# Designing a minibinder against a bacterial isomerase, one mutation at a time

Target, N-(5'-phosphoribosyl)anthranilate isomerase from Bacillota: MIIKVCGLKEKEHALSAARAGADLIGFVFAGSPRRVTPEQAGSIIRELPGTVKKVGVFVDEDSGVVNDIISRCGLDMVQLHGRETPDYCGEIICPVIKAFRIRDAETLNQMIPYRDKVEMFLMDTYVQGTTGGTGKTFDWSLARRASDLGKVLLAGGLTHGNVRTAIELAKPYGVDVSSGVETGGVKDITKIEAFIAEARGNQDVRITG

Starting binder, a minibinder of 67 residues: MKKFTEDQYSLVDYFLDFGGYDELKKMAKKKGFTLEETYDFMKEIMKQEGVSDEDFEKLEEFRKTIQ

Predicted structure:
């Protein structure tokens, strides 16, 4: 199970996620409360162990700007979370994660042209939106079907409380978490540790089986 | 289900994923929407998508920032 912790702004939080066993650590360069500058990201990345991959998150940015930031910060991968085309993905100088918002089965058809252009897909869901009285439920079979197209990271509303169930239902290549490990909009080390522990399932064979 | 444009969906997706209120306002204006229009269609899309109560609370916070 690959585990990505995203939206890191501070060295202590990034190091704690790495120590807790995160495989991918994400830095947001798009406009957001979680946004970092290349200088901030680079200073954190230089302190991180080689056991984690450093991922830059961008939305509809110029590919030349993205490639410059990759080189300046020492990013290992980028996550493209906008409407970047397959050709745009081919312009990026490192492996690409392409994000898709899951709305229906048509999303799977939209992923097909990206297969040869990206290392992984990220499937963004509305898992937290299934509570509150409407009863809307995400179709986990869409995430399973997406795995036929490539490596899939499951994202969107994951927490330590729901990640094990999401893994059992979707059987993804990995999981991604951002707000689900925050308290008051700030990364919470205890929640990061709890999320990673639940996603690993404590190597219990009944959980993995 | 009510149809919306790709520009409207992209604004909702940005809001839900990144939450940058000032950047969202700039994006909305660049796409030709008023901020009141943006609040209205984001609310409707979020109802259709079944987003969390916490996300609706963030939407109301965003609304307080528009004039």

The target is an enzyme of tryptophan biosynthesis. Everything here, from the structures to the binding outcomes, was computed, and nothing was measured at the bench.

## The site and the starting interface

The target site combined a greasy patch, formed largely by Val28, Val57 and Val59, with a group of positively charged residues: Arg34, Arg83, Arg101 and Arg103. His81 and Tyr126 lay among them.

The binder met this surface mainly through its first helix. Its Phe18 sat against the valines, while its Asp7, Asp13 and Asp17 faced target arginines. Further along the chain, the binder's Glu49 paired with Arg103, and its Val51 rested on Tyr126.

Each step below changed the best design so far. A mutation was carried forward only if the prediction improved.

## Phe18 to Tyr

The first step changed Phe18 to Tyr, and predicted affinity was far lower. Phe18, at the end of helix 1, had been in contact with the target's Val28, Ser32, Val57, Val59 and His81, and its backbone hydrogen-bonded to Ser32. The model gave no reliable placement for Tyr18, so its contacts cannot be read. Tyrosine is phenylalanine plus a polar hydroxyl, which probably suited this mostly nonpolar pocket poorly. Phe18 stayed.

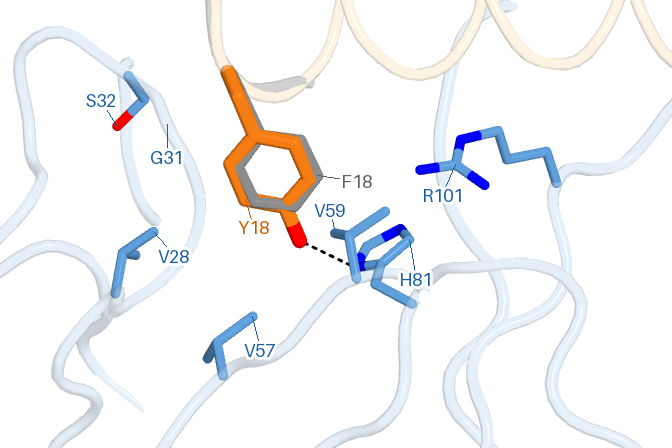
Close-up of Phe18 to Tyr, with the old side chain in gray, the new one in orange and target residues, including Val28, Val57, Val59 and His81, in blue. Here and below, any dashes link polar atoms that lie close in one sampled model; the discussion ignores those that don't recur across predictions.

## Tyr9 to Leu

Next, Tyr9 on helix 1 became Leu, and the prediction hardly moved. Tyr9 had lain against the target's Arg103, and Leu9 did the same. The likely reading is that this contact needed some nonpolar bulk but not an aromatic ring. With no gain, the best design so far kept Tyr9.

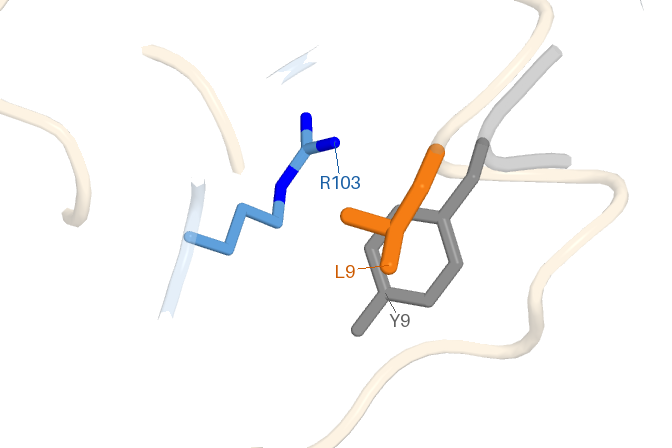
Close-up of Tyr9 to Leu beside the target's Arg103.

## Val51 to Met

This step took Val51, in the loop after helix 3, to Met. The design came out level with the best design so far. Both side chains touched the target's Tyr126, although the binder's Leu16 lost its own contact with that tyrosine. One nonpolar side chain had replaced another, which may be why so little changed. Val51 was retained.

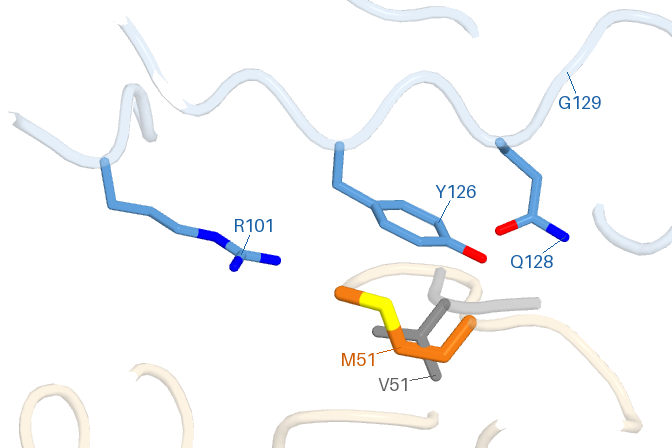
Close-up of Val51 to Met, with Arg101, Tyr126, Gln128 and Gly129 of the target.

## Glu6 to Val

Glu6, near the start of helix 1, was changed to Val, and the design was predicted to bind worse. Glu6 had made only slight contact with the target's Arg83, and Val6 could not be placed with confidence. Valine has no charge, so the loss of a negative group near an arginine may have contributed. Glu6 remained.

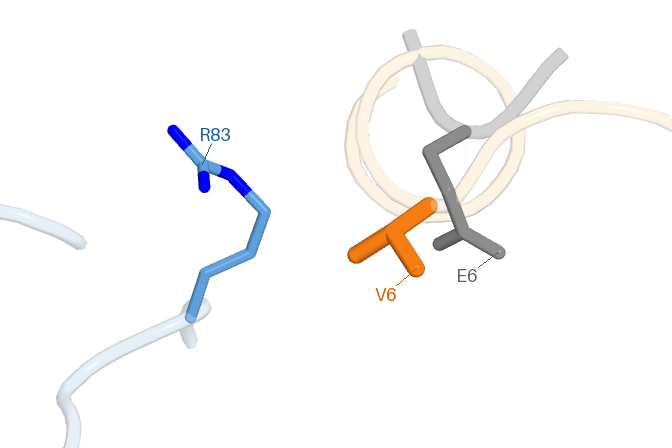
Close-up of Glu6 to Val near the target's Arg83.

## Gly19 to Glu

Here Gly19, in the loop after helix 1, became Glu, and the design came out ahead in the prediction. The glycine had only grazed the target's Pro33. Glu19 rested against Pro33 and formed a salt bridge with Arg34, a natural match of opposite charges that probably helped. Elsewhere, the salt bridge between the binder's Glu49 and Arg103 disappeared, yet the balance was still favorable. Glu19 was carried forward.

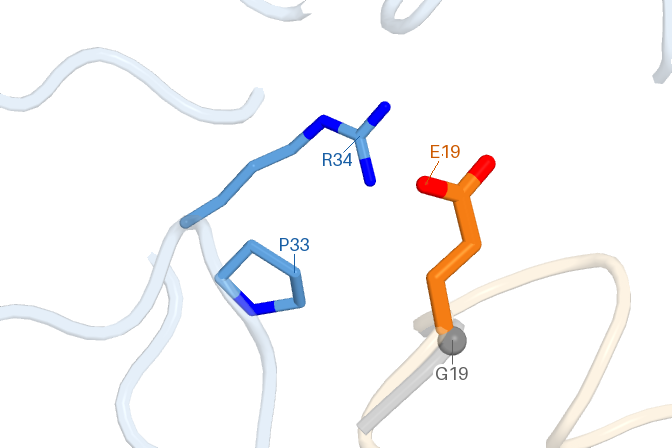
Close-up of Gly19 to Glu, with Pro33 and Arg34 of the target.

## Lys47 to Glu

The mutation at this step was Lys47 to Glu, on helix 3, and it was predicted to bind better. Neither side chain had a steady contact with the target, so the contacts do not explain the gain. Swapping a positive charge for a negative one might have favored an arginine-rich surface from a distance, but that is only a guess. Glu47 joined Glu19 in the best design so far.

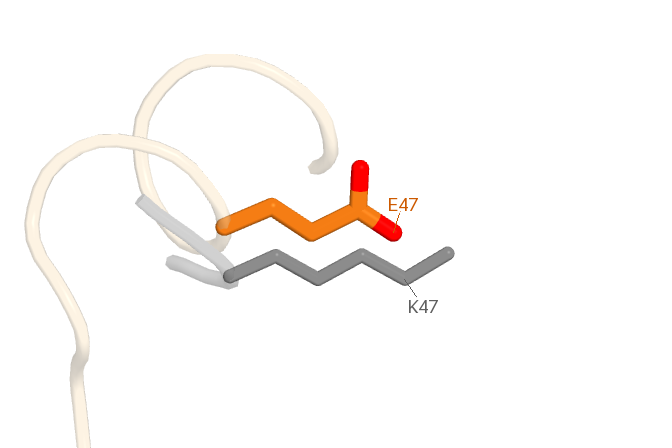
Close-up of Lys47 to Glu, where no target residue is close enough to be drawn.

## Glu49 to Met with Asp55 to Tyr

Two mutations arrived together, Glu49 to Met on helix 3 and Asp55 to Tyr on helix 4, and the modelled interface deteriorated badly. Glu49 had been touching Tyr126; Met49 touched both Tyr126 and Arg101. Tyr55 only skimmed Tyr126, Gly157 and Ser179, where Asp55 had made no steady contact. Losing a negative charge beside arginines may have hurt, but the pair does not show which mutation did the harm. Neither was kept.

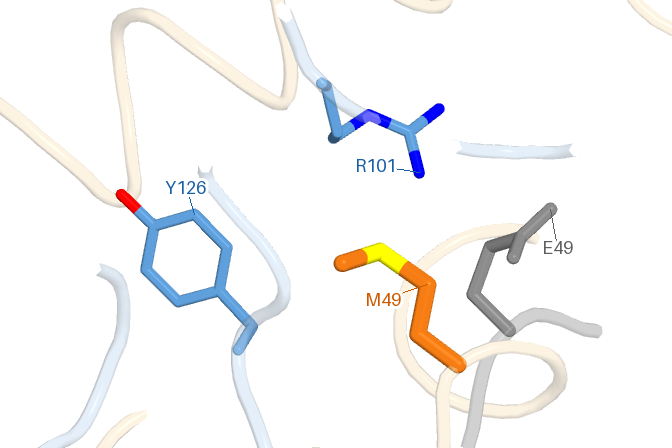
Close-up of Glu49 to Met, from the step that also changed Asp55, with Arg101 and Tyr126 of the target.

## Glu6 to Arg

Position 6 came up again, this time as Glu6 to Arg, and predicted affinity was lower. Arg6 lay against the target's Arg83, placing two positive charges close together, and that repulsion is a likely cause. The binder's Glu49 regained its salt bridge with Arg103 in this model, but the overall prediction still fell. Glu6 stayed in place.

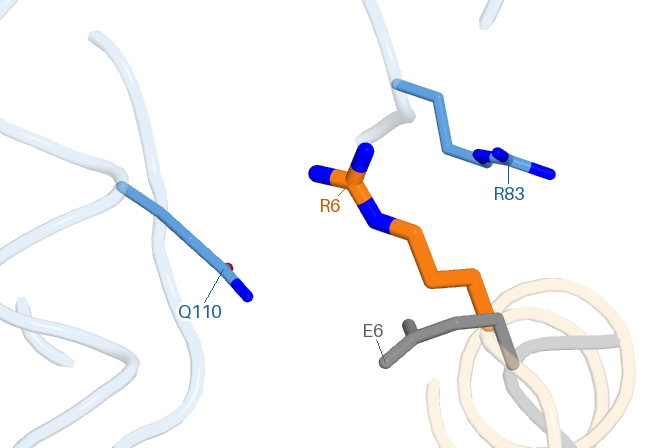
Close-up of Glu6 to Arg, with Arg83 and Gln110 of the target.

## Leu16 to Ile

Leu16, on helix 1, was replaced by Ile, with no real difference in predicted affinity. Both residues touched the target's Tyr126. The binder's Asp17 lost its contact with His81, apparently at little cost. Leucine and isoleucine are equal in size and equally nonpolar, which fits the flat result. The best design so far kept Leu16.

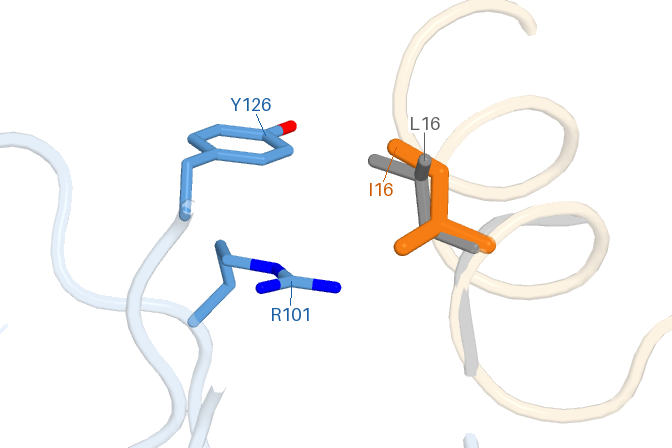
Close-up of Leu16 to Ile, with Arg101 and Tyr126 of the target.

## Phe18 to Gln with Glu19 to Phe

This step paired Phe18 to Gln with Glu19 to Phe, and the design fell far behind in the prediction. The starting point was Phe18 in its valine-lined pocket and Glu19 bridged to Arg34. Neither replacement could be placed reliably. Polar glutamine was probably a poor stand-in for phenylalanine, and Phe19 could not offer Arg34 a charge, but the two effects cannot be separated. Both mutations were dropped.

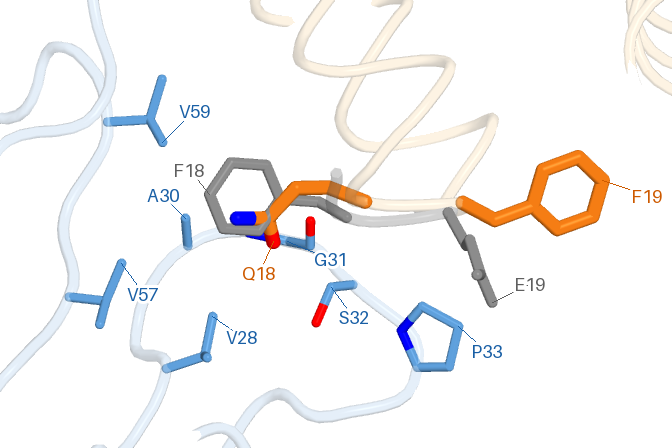
Close-up of Phe18 to Gln and Glu19 to Phe, with target residues including Val28, Pro33, Val57 and Val59.

## Tyr9 to His with Glu19 to Ile

Tyr9 to His and Glu19 to Ile were made together, and the pair was expected to hurt binding severely. Tyr9 had rested on Arg103, and Glu19 had held Pro33 and Arg34. No trustworthy position emerged for His9 or Ile19. Isoleucine cannot form the salt bridge to Arg34, a plausible part of the loss, though the share due to His9 is unknown. Tyr9 and Glu19 were retained.

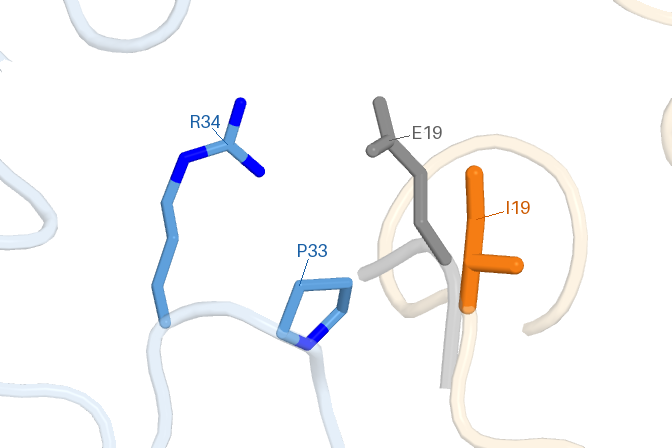
Close-up of Glu19 to Ile, from the step that also changed Tyr9, with Pro33 and Arg34 of the target.

## Glu49 to Met alone

With Asp55 left in place, Glu49 to Met was tested by itself, and it was predicted to bind worse. Met49 kept the contact with Tyr126, and the binder's Asp55 even gained a hydrogen bond to that residue. Against this, Asp13 lost its hydrogen bond to Tyr126, and Asp17 lost its contact with His81. So the methionine was unfavorable without any help from Tyr55, perhaps because a negative charge near the arginines was gone. Glu49 stayed.

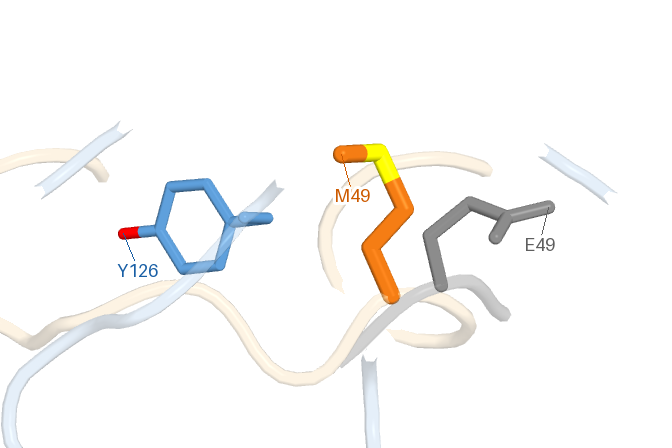
Close-up of Glu49 to Met beside the target's Tyr126.

## Glu49 to Thr

Glu49 then became Thr, and predicted affinity dropped sharply. Thr49 still touched Tyr126, so the listed contact alone does not account for the size of the fall. Threonine is both smaller than glutamate and uncharged, and either difference could have mattered. The best design so far was unchanged.

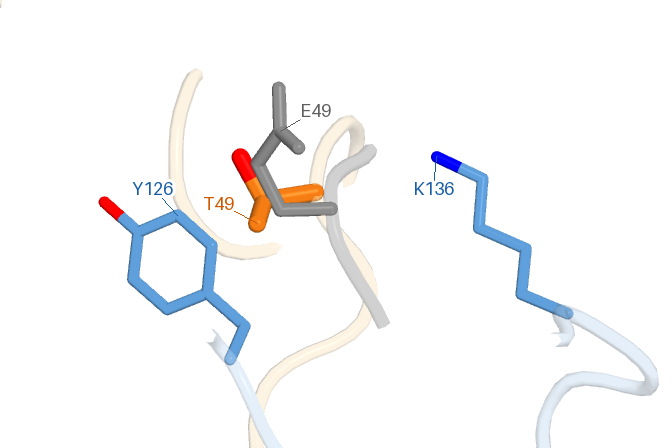
Close-up of Glu49 to Thr, with Tyr126 and Lys136 of the target.

## Glu49 to Phe with Gly50 to Thr

Another pair followed, Glu49 to Phe and Gly50 to Thr, and the design came out behind in the prediction. Phe49 lay against both Arg103 and Tyr126, and Thr50 reached Lys136, where Gly50 had made no steady contact. More contact did not bring a better prediction. The missing negative charge at position 49 is again a possible reason, but the effect of Thr50 was not isolated. Glu49 and Gly50 remained.

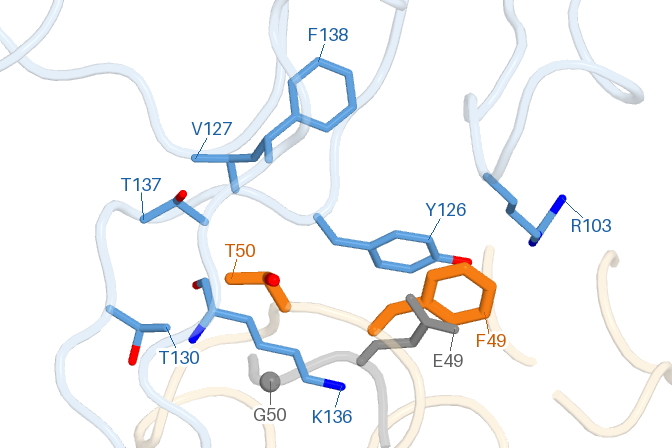
Close-up of Glu49 to Phe and Gly50 to Thr, with target residues including Arg103, Tyr126 and Lys136.

## Ser10 to Asp

On helix 1, Ser10 was changed to Asp, and the modelled interface improved. Ser10 had barely met the target's Arg83, whereas Asp10 lay against it and formed a salt bridge. The binder's Asp7 gave up its own salt bridge with Arg83 in this model. Even so, an added negative charge beside an arginine probably helped. Asp10 was carried forward with Glu19 and Glu47.

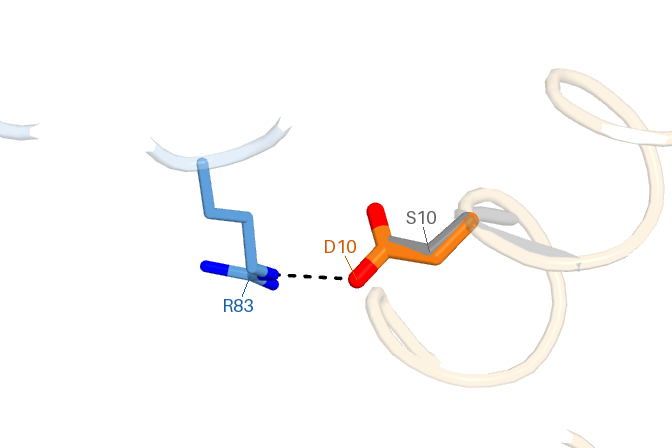
Close-up of Ser10 to Asp beside the target's Arg83.

## Asp17 to Tyr with Asp55 to Tyr

This step joined Asp17 to Tyr, on helix 1, with Asp55 to Tyr, on helix 4, and the design was predicted to bind better. Asp17 had a hydrogen bond to His81 and a salt bridge with Arg101, but it also sat close to the target's Asp124, a like charge. Tyr17 hydrogen-bonded to Gln79 and Asp176 and touched His81 and Tyr126. Tyr55 settled on Tyr126 and Gly157.

Relief from the repulsion at Asp124 may have contributed, but the credit cannot be divided between the mutations. Both tyrosines were carried forward.

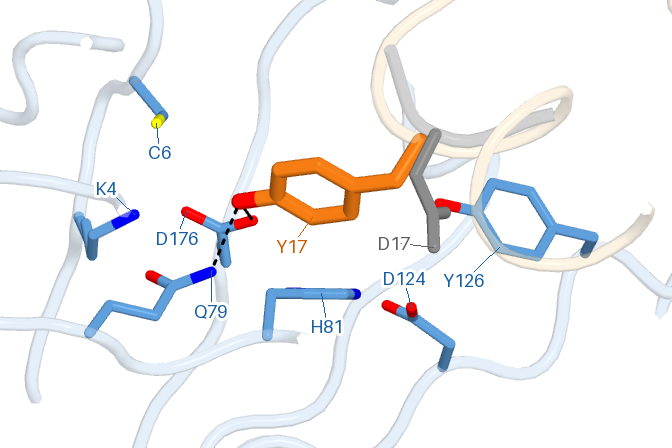
Close-up of Asp17 to Tyr, from the step that also changed Asp55, with target residues including Gln79, Asp124, Tyr126 and Asp176.

## Phe18 to Tyr, beside Tyr17

Phe18 to Tyr returned in this new setting, and predicted affinity was again far lower. This time Tyr18 was placed clearly. It kept most of the pocket contacts and gained a hydrogen bond to His81, but lost the contact with Ala30. Asp13 also lost its salt bridge with Arg103, and the backbone of Tyr17 its hydrogen bond to Tyr126. The extra hydroxyl probably cost more than its new bond returned. Phe18 stayed.

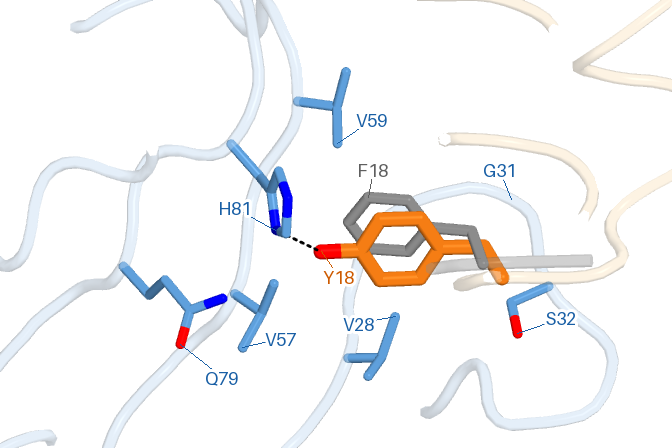
Close-up of Phe18 to Tyr in the later design, with target residues including Val28, Val57, Val59, Gln79 and His81.

## Gly20 to Arg

Gly20, in the loop after helix 1, was changed to Arg, and the design was predicted to bind far worse. Gly20 had passed lightly over the target's Gly31, Ser32 and Pro33. The model found no dependable placement for Arg20. A side chain that large probably had little room so close to the target. Gly20 was kept.

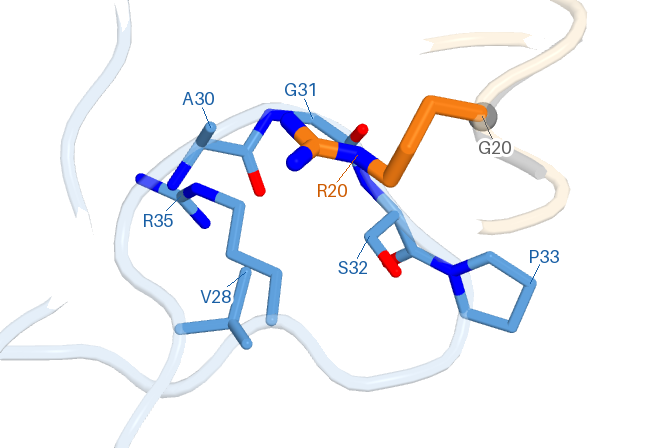
Close-up of Gly20 to Arg, with the variant laid onto the earlier design's pose and target residues including Gly31, Ser32 and Pro33.

## The best design overall

The best design overall carried Asp10, Tyr17, Glu19, Glu47 and Tyr55, and its predicted affinity was far higher than that of the starting binder. Its interface was modelled with confidence, and the salt bridge between Glu49 and Arg103 was present again.

Final binder: MKKFTEDQYDLVDYFLYFEGYDELKKMAKKKGFTLEETYDFMKEIMEQEGVSDEYFEKLEEFRKTIQ

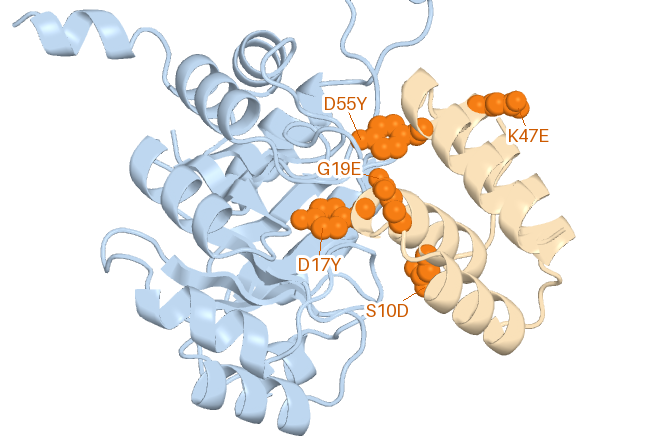
The whole final complex, with the target in pale blue, the binder in pale orange and the side chains that differ from the start as orange spheres.

## What this target wants from a binder

The predictions favored a purely nonpolar aromatic at binder position 18, facing Val28, Val57 and Val59. Tyrosine there fell far behind in two different settings, and glutamine did so alongside a second mutation.

Around that anchor, they favored negative charge facing the target's arginines. Asp10 suited Arg83, and Glu19 suited Arg34. Glu6 did better than valine or arginine, and Glu49 outdid every replacement tried, though one came with a change at Gly50. Asp7 and Asp13 also paired with arginines, but were never varied. Glu47 helped for reasons the contacts do not show.

Tyrosines at positions 17 and 55 were favorable together, near Tyr126, but their separate contributions remain unknown. Positions 9, 16 and 51 accepted a different nonpolar side chain with little predicted change, so they seem to offer less to gain from such swaps.

The things to avoid, by these predictions, are polar groups in the valine pocket, positive charge beside Arg83, loss of the glutamate at position 49, and a bulky side chain at Gly20. Extra contact is not enough by itself: the charge and polarity of each side chain have to suit the target residues it meets.